# Minibinder mutations against bacterial large ribosomal subunit protein uL6

Target sequence: MSRIGKKPVAVPSNVKVSLNGCRVQIEGPKGKLEWEHRAEVSVKWEESEKSLVVSVDPSRLDERLIRALWGTTRAILRNMVEGVTKGYEKKLEVVGVGWTASQAGKDLKLSVGYANPVLVPIPAGLTVSVDKQIITVSGADRQAVGQFAAKVRSKRPPEPYNGKGVKYVDEVIQRKQGKQFGS

Starting binder sequence: QNEMWNTILDILDGVSPEDIVEALEFLIGELQAYDERLVAKDERSPEEEEILKEIYEIIAYNELLIEEQ

A model of the two together, with the target as the first chain:
Amino acid sequence: MSRIGKKPVAVPSNVKVSLNGCRVQIEGPKGKLEWEHRAEVSVKWEESEKSLVVSVDPSRLDERLIRALWGTTRAILRNMVEGVTKGYEKKLEVVGVGWTASQAGKDLKLSVGYANPVLVPIPAGLTVSVDKQIITVSGADRQAVGQFAAKVRSKRPPEPYNGKGVKYVDEVIQRKQGKQFGS
Amino acid sequence: QNEMWNTILDILDGVSPEDIVEALEFLIGELQAYDERLVAKDERSPEEEEILKEIYEIIAYNELLIEEQ
Repeated sequence: MSRIGKKPVAVPSNVKVSLNGCRVQIEGPKGKLEWEHRAEVSVKWEESEKSLVVSVDPSRLDERLIRALWGTTRAILRNMVEGVTKGYEKKLEVVGVGWTASQAGKDLKLSVGYANPVLVPIPAGLTVSVDKQIITVSGADRQAVGQFAAKVRSKRPPEPYNGKGVKYVDEVIQRKQGKQFGS
Repeated sequence: QNEMWNTILDILDGVSPEDIVEALEFLIGELQAYDERLVAKDERSPEEEEILKEIYEIIAYNELLIEEQ
């Protein structure tokens, strides 16, 4: 059984929830998110507990997909509530002598060893800032923050031999150690 | 369409409680690597865009499972 799916999602007083069929709208200090859940799950607002409750048809609890959808729906709703209150951010680091990042209008500009700088358009709803070698991507939409950060990293991923590239600040780089270098 | 979900559920159902966090961390790592390969592409088909959304949902679910341990 999905122990995760049946736990209510607590909703702070500064967050407004609107449910219309399968459409969920969640609005808070950091923005407004909208998501459509699968029809196999039910989402209800519980006023007495100020929470969102996800449920499934009890006769279908023996179906693995139904239990997975139950837990996934709760996880996404929790991420939406957190996103509109605290927000999400992802930090990247540009590693390499002379390699830089800067904001150029609506683009993130990466000078990372190619002949020309790489321009990465910043999606609407995201805020990008650069301080020295650190790129901070933030916004209410966890998926959008994560995907933009991954897109930026993909422009010059960390190299296994020298570690140069664009990496997540909390990423452990498994440098490839060749014996021809150590011997 | 449901095959990725069924495979993940089979992996999780077969894991003892002592090993479940390690199995979830391995699964998340494999999904993140696949996600990164798709994100690196300059252009993606509509099917690939849907896979990216599914991967995010699966990762979020499994991260929550780890937190509840």

All structures and binding effects described here are computed predictions, not experimental measurements.

## Helices 1 and 3 of the binder

In the L9→W/Y61→Q/E68→F variant, the binder's predicted hold on the target is much weaker than that of the starting design, which serves as the reference. There, binder L9 rests against target R64, L65 and A68, binder Y61 covers target A68, G71 and T72, and binder E68 touches target I4 while forming a salt bridge with target K7. The variant has no reliable placement on the target. Extra bulk, a lost ring or a lost charge could each be responsible.

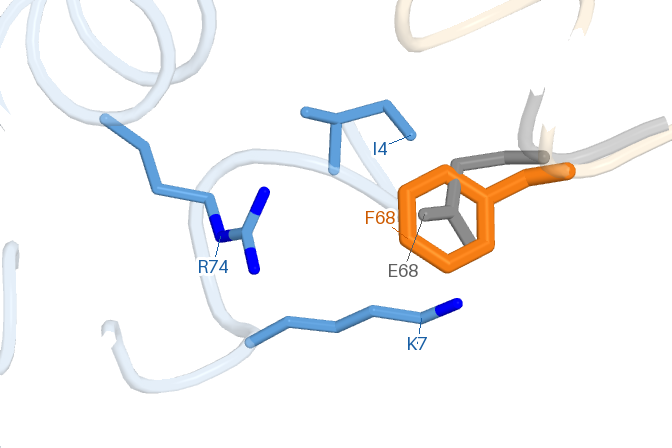
E68→F overlaid on the reference pose near target I4, K7 and R74, with the old side chain gray, the new one orange and target residues blue. Throughout, dashed lines are the polar contacts of just the one model drawn; the discussion ignores those that don't recur across predictions.

Our model suggests that E63→T greatly hinders recognition of the target. Binder E63, on helix 3, forms a salt bridge with target R142, and with threonine there the binding mode becomes uncertain. Threonine is short, uncharged and less comfortable in a helix, so this position probably needs glutamate's reach and negative charge.

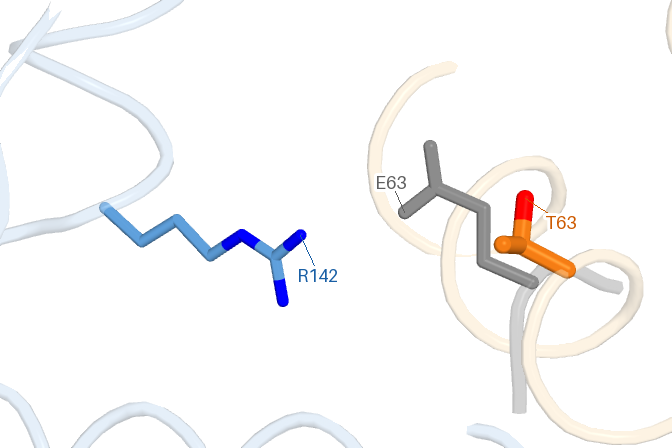
E63→T beside target R142.

By the model's reckoning, the E68→N/Q69→R variant is a weaker binder than the reference. Asparagine cannot reproduce binder E68's salt bridge with target K7, and the terminal arginine adds positive charge where binder Q69 only grazes target R3. Both changes could make the binder less attractive to the target's basic N-terminus, though no dependable pose is available to check this.

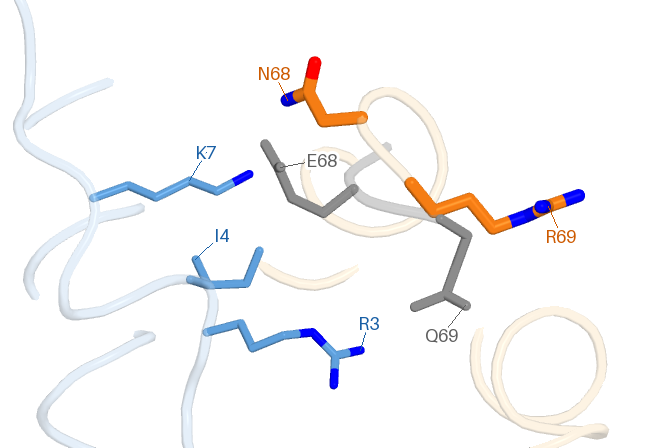
E68→N/Q69→R overlaid on the reference pose, with target R3, I4 and K7.

What L9→A/E68→R does, basically, is sharply reduce predicted binding. Alanine removes most of the side chain that binder L9 lays against target R64, L65 and A68, and arginine reverses the charge facing target K7. The model finds no convincing arrangement for the complex, and the effects of the mutations cannot be separated.

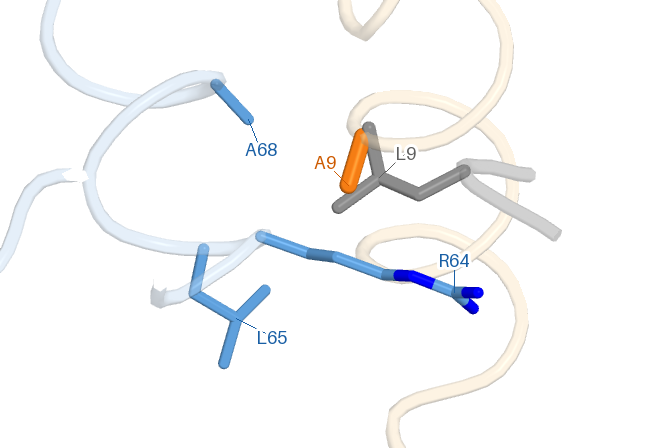
L9→A beside target R64, L65 and A68.

Per the model, binding after Y61→R moves steeply downward from the reference. Binder Y61 lies over target A68, G71 and T72, small residues that leave room for a flat ring against their helix. The variant has no trustworthy pose. A flexible, charged arginine is probably a poor substitute on this uncharged patch, as the polar glutamine may have been earlier.

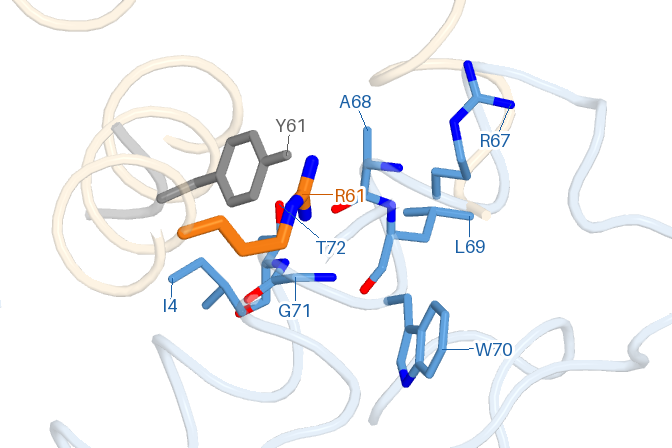
Y61→R overlaid on the reference pose, with target I4 and the stretch from R67 to T72.

## Helix 2 and the face of helix 3

In the V39→A variant, the binder's predicted hold on the target is much stronger. Binder V39, on helix 2, sits against target A150 and K151, with a backbone hydrogen bond to the latter. Alanine rests on target Q147 instead.

Contacts also shift elsewhere: binder A60 meets target I76, and binder L64 meets target G71. Binder K41 loses its backbone hydrogen bond to target K151, binder L9 leaves target A68, and binder Y61 leaves target G71. The smaller, helix-friendly side chain plausibly lets the whole binder settle into a better position. This variant becomes the reference.

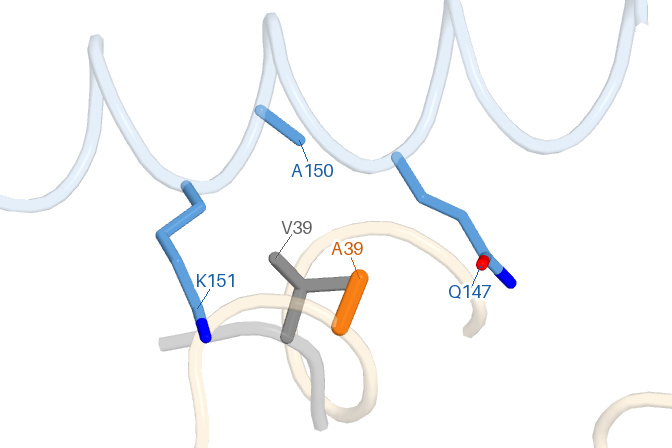
V39→A with target Q147, A150 and K151.

Our model suggests that L24→M/F26→P/L64→F enhances recognition of the target. Binder positions 24 and 26, in helix 2, make no lasting target contact before or after. On helix 3, binder L64 touches target I4 and G71, whereas phenylalanine keeps just the glycine, whose exposed backbone can suit a ring.

Binder E63 gains a hydrogen bond to target N79 and binder E67 a salt bridge with target R74, while binder D13 loses its bridge to target R64. No single mutation can be credited, and all three carry forward into the new reference.

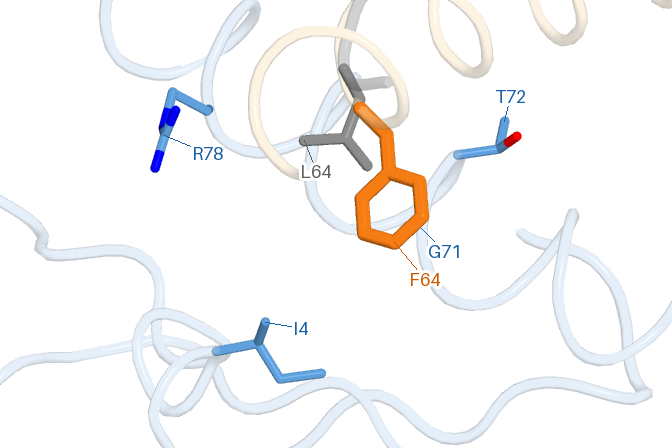
L64→F among target I4, G71, T72 and R78.

## Peripheral positions and the binder's N-terminus

By the model's reckoning, the G14→K/Y34→R/E54→I variant is a weaker binder than the reference. Binder positions 14 and 34 have no stable target contact in either form, and position 54 only brushes target R38 as glutamate or isoleucine. Binder D13 even recovers its salt bridge with target R64, so the contacts do not explain the decline. One possibility is that every mutation makes the binder more positive, opposite an arginine-rich surface.

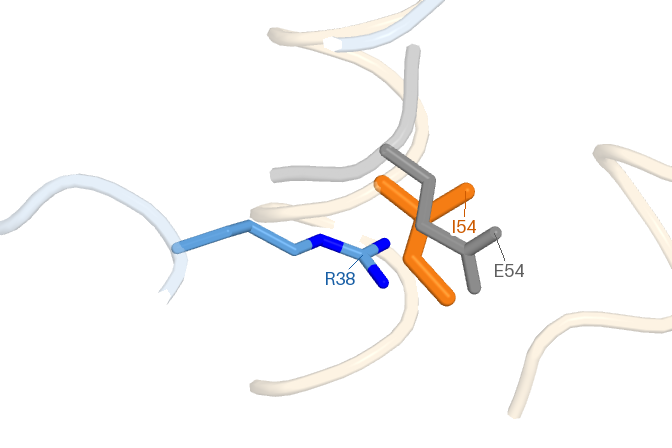
E54→I near target R38.

What E25→N/K53→R does, basically, is boost predicted binding. Neither binder position, 25 on helix 2 or 53 on helix 3, engages the target steadily before or after, leaving the gain unexplained by contacts. An effect on the binder's own fold is possible. Since this variant improves despite losing an acid, net charge alone is not a sufficient guide. It becomes the reference.

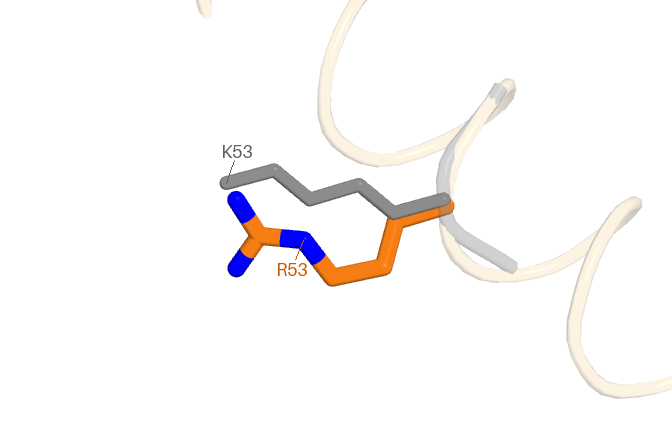
K53→R, with no target residue close enough to be drawn.

Per the model, binding after N2→D moves neither up nor down to any clear degree. Binder N2 hydrogen-bonds to target R38 and leans on target L65. Aspartate, nearly identical in shape, keeps the leucine contact and turns the hydrogen bond into a salt bridge. At an exposed chain end, water may offset the benefit of that extra attraction. The reference keeps N2.

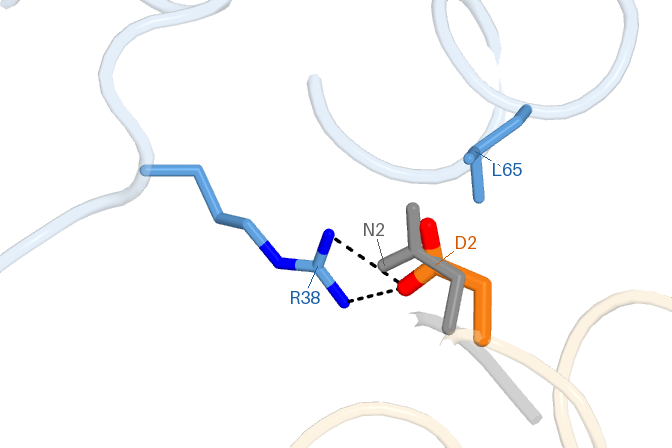
N2→D with target R38 and L65.

In the Q1→G variant, the binder's predicted hold on the target is essentially unchanged. The first binder residue makes no persistent target contact as glutamine or glycine, so its side chain appears dispensable. Binder E36 gains packing against target Y168, and binder F64 and E68 against target I4, without a clear benefit. The reference keeps Q1.

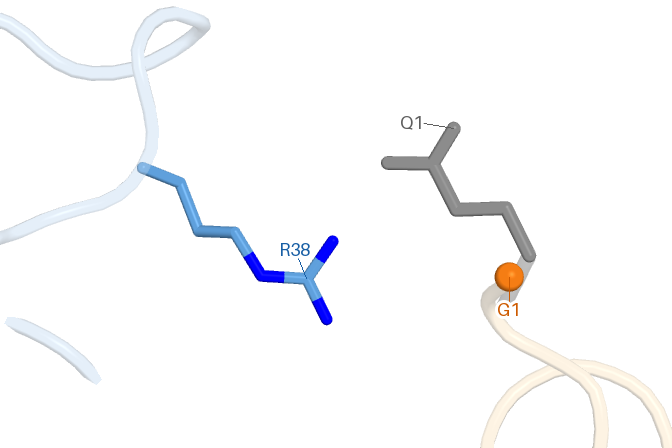
Q1→G in the vicinity of target R38.

## Polar contacts and neighboring packing

Our model suggests that D10→K hinders recognition of the target. Binder D10, on helix 1, forms a salt bridge with target R64, whereas lysine finds no regular partner. Reversing the charge removes that attraction and may add repulsion, which supports keeping an acid here.

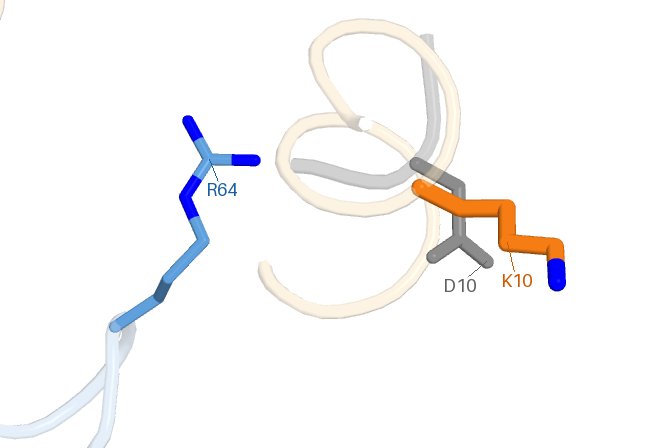
D10→K opposite target R64.

By the model's reckoning, the L9→R/D10→E/Y56→T variant is a far weaker binder than the reference. Binder L9 nestles against target R64 and L65 and makes a backbone hydrogen bond to the arginine, which also pairs with binder D10. Binder Y56 covers target I76 and Q143.

The variant cannot be placed with confidence. Glutamate preserves the charge at position 10, so likelier culprits are the new arginine beside target R64 and the loss of the tyrosine ring, though neither is tested alone.

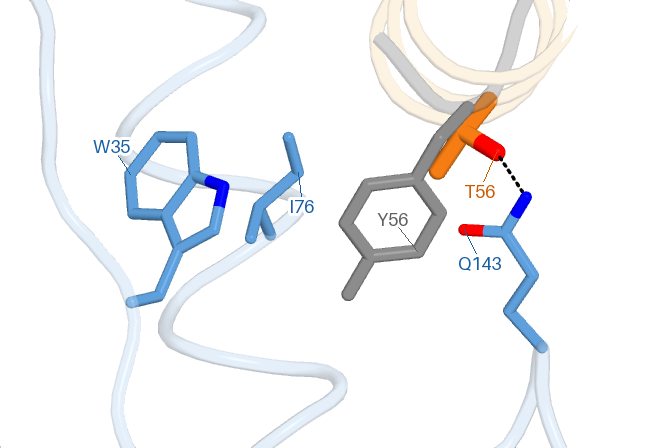
Y56→T with target W35, I76 and Q143.

What D10→W/E36→M does, basically, is greatly reduce predicted binding. Tryptophan gives up binder D10's salt bridge with target R64 and makes no lasting contact in return. Methionine keeps binder E36's packing against target A150 but loses its hydrogen bond to target Y168.

Binder W5 also leaves target T72, while binder D35 gains a hydrogen bond to target Q147 and binder F64 touches target I4. The new contacts apparently do not compensate for removing acids from both helices.

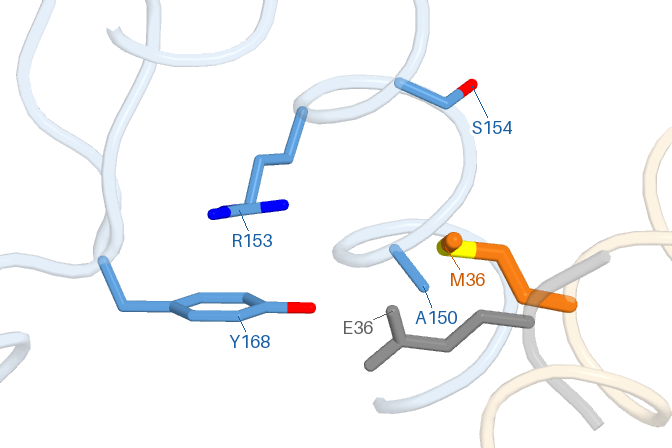
E36→M with target A150, R153, S154 and Y168.

Per the model, binding after E57→I/A60→H/E63→Q moves far below the reference. Binder E57 pairs with target R38 and lies against target T72, binder A60 fits against target I76, and binder E63 bonds to target N79 and R142. No credible pose emerges for the variant. Isoleucine and glutamine cannot form the salt bridges, and histidine may crowd a spot that suits alanine. The result is consistent with E63→T, although the blame cannot be divided.

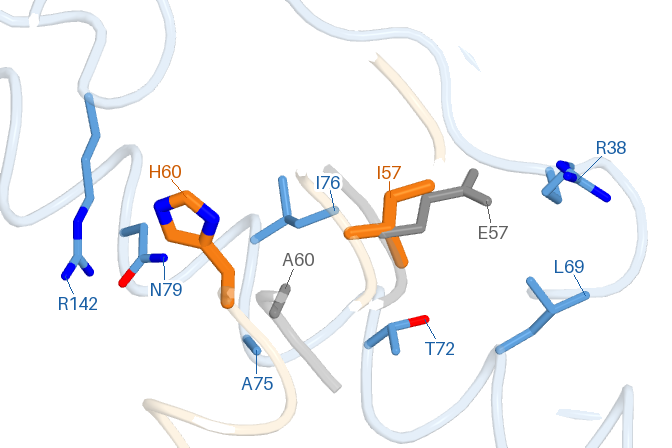
E57→I/A60→H with target R38, L69, T72, A75, I76, N79 and R142.

## What the predictions favor

The best design overall is the E25→N/K53→R variant, which carries L24→M/E25→N/F26→P/V39→A/K53→R/L64→F relative to the start. It is predicted to bind far better than the starting design, with a confidently modelled interface.

Final binder sequence: QNEMWNTILDILDGVSPEDIVEAMNPLIGELQAYDERLAAKDERSPEEEEILREIYEIIAYNEFLIEEQ

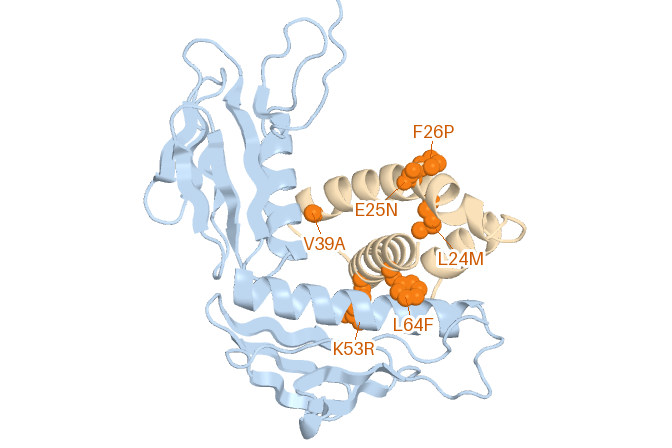
The final complex, with the target pale blue, the binder pale orange and side chains that differ from the start as orange spheres.

The predictions favor nonpolar and aromatic side chains along the target helix that carries L65, A68, G71, T72 and I76. Binder W5, L9, Y56, A60, Y61 and F64 supply this packing, with Y61 the one tested alone. At binder position 39, small alanine against target Q147 is strongly preferred to valine.

Around that packing, the predictions favor acids facing the target's arginines: binder D10 with target R64, binder E57 with target R38, binder E63 with target R142, and binder E67 with target R74 and R78. Single mutations support D10 and E63 directly. Binder E36, hydrogen-bonded to target Y168, also looks worth keeping, while the first two binder positions tolerate the changes tried.

The predictions argue against neutralizing or reversing those acids, replacing the interface tyrosines with charged or smaller polar residues, and placing positive charge directly opposite the target's basic side chains.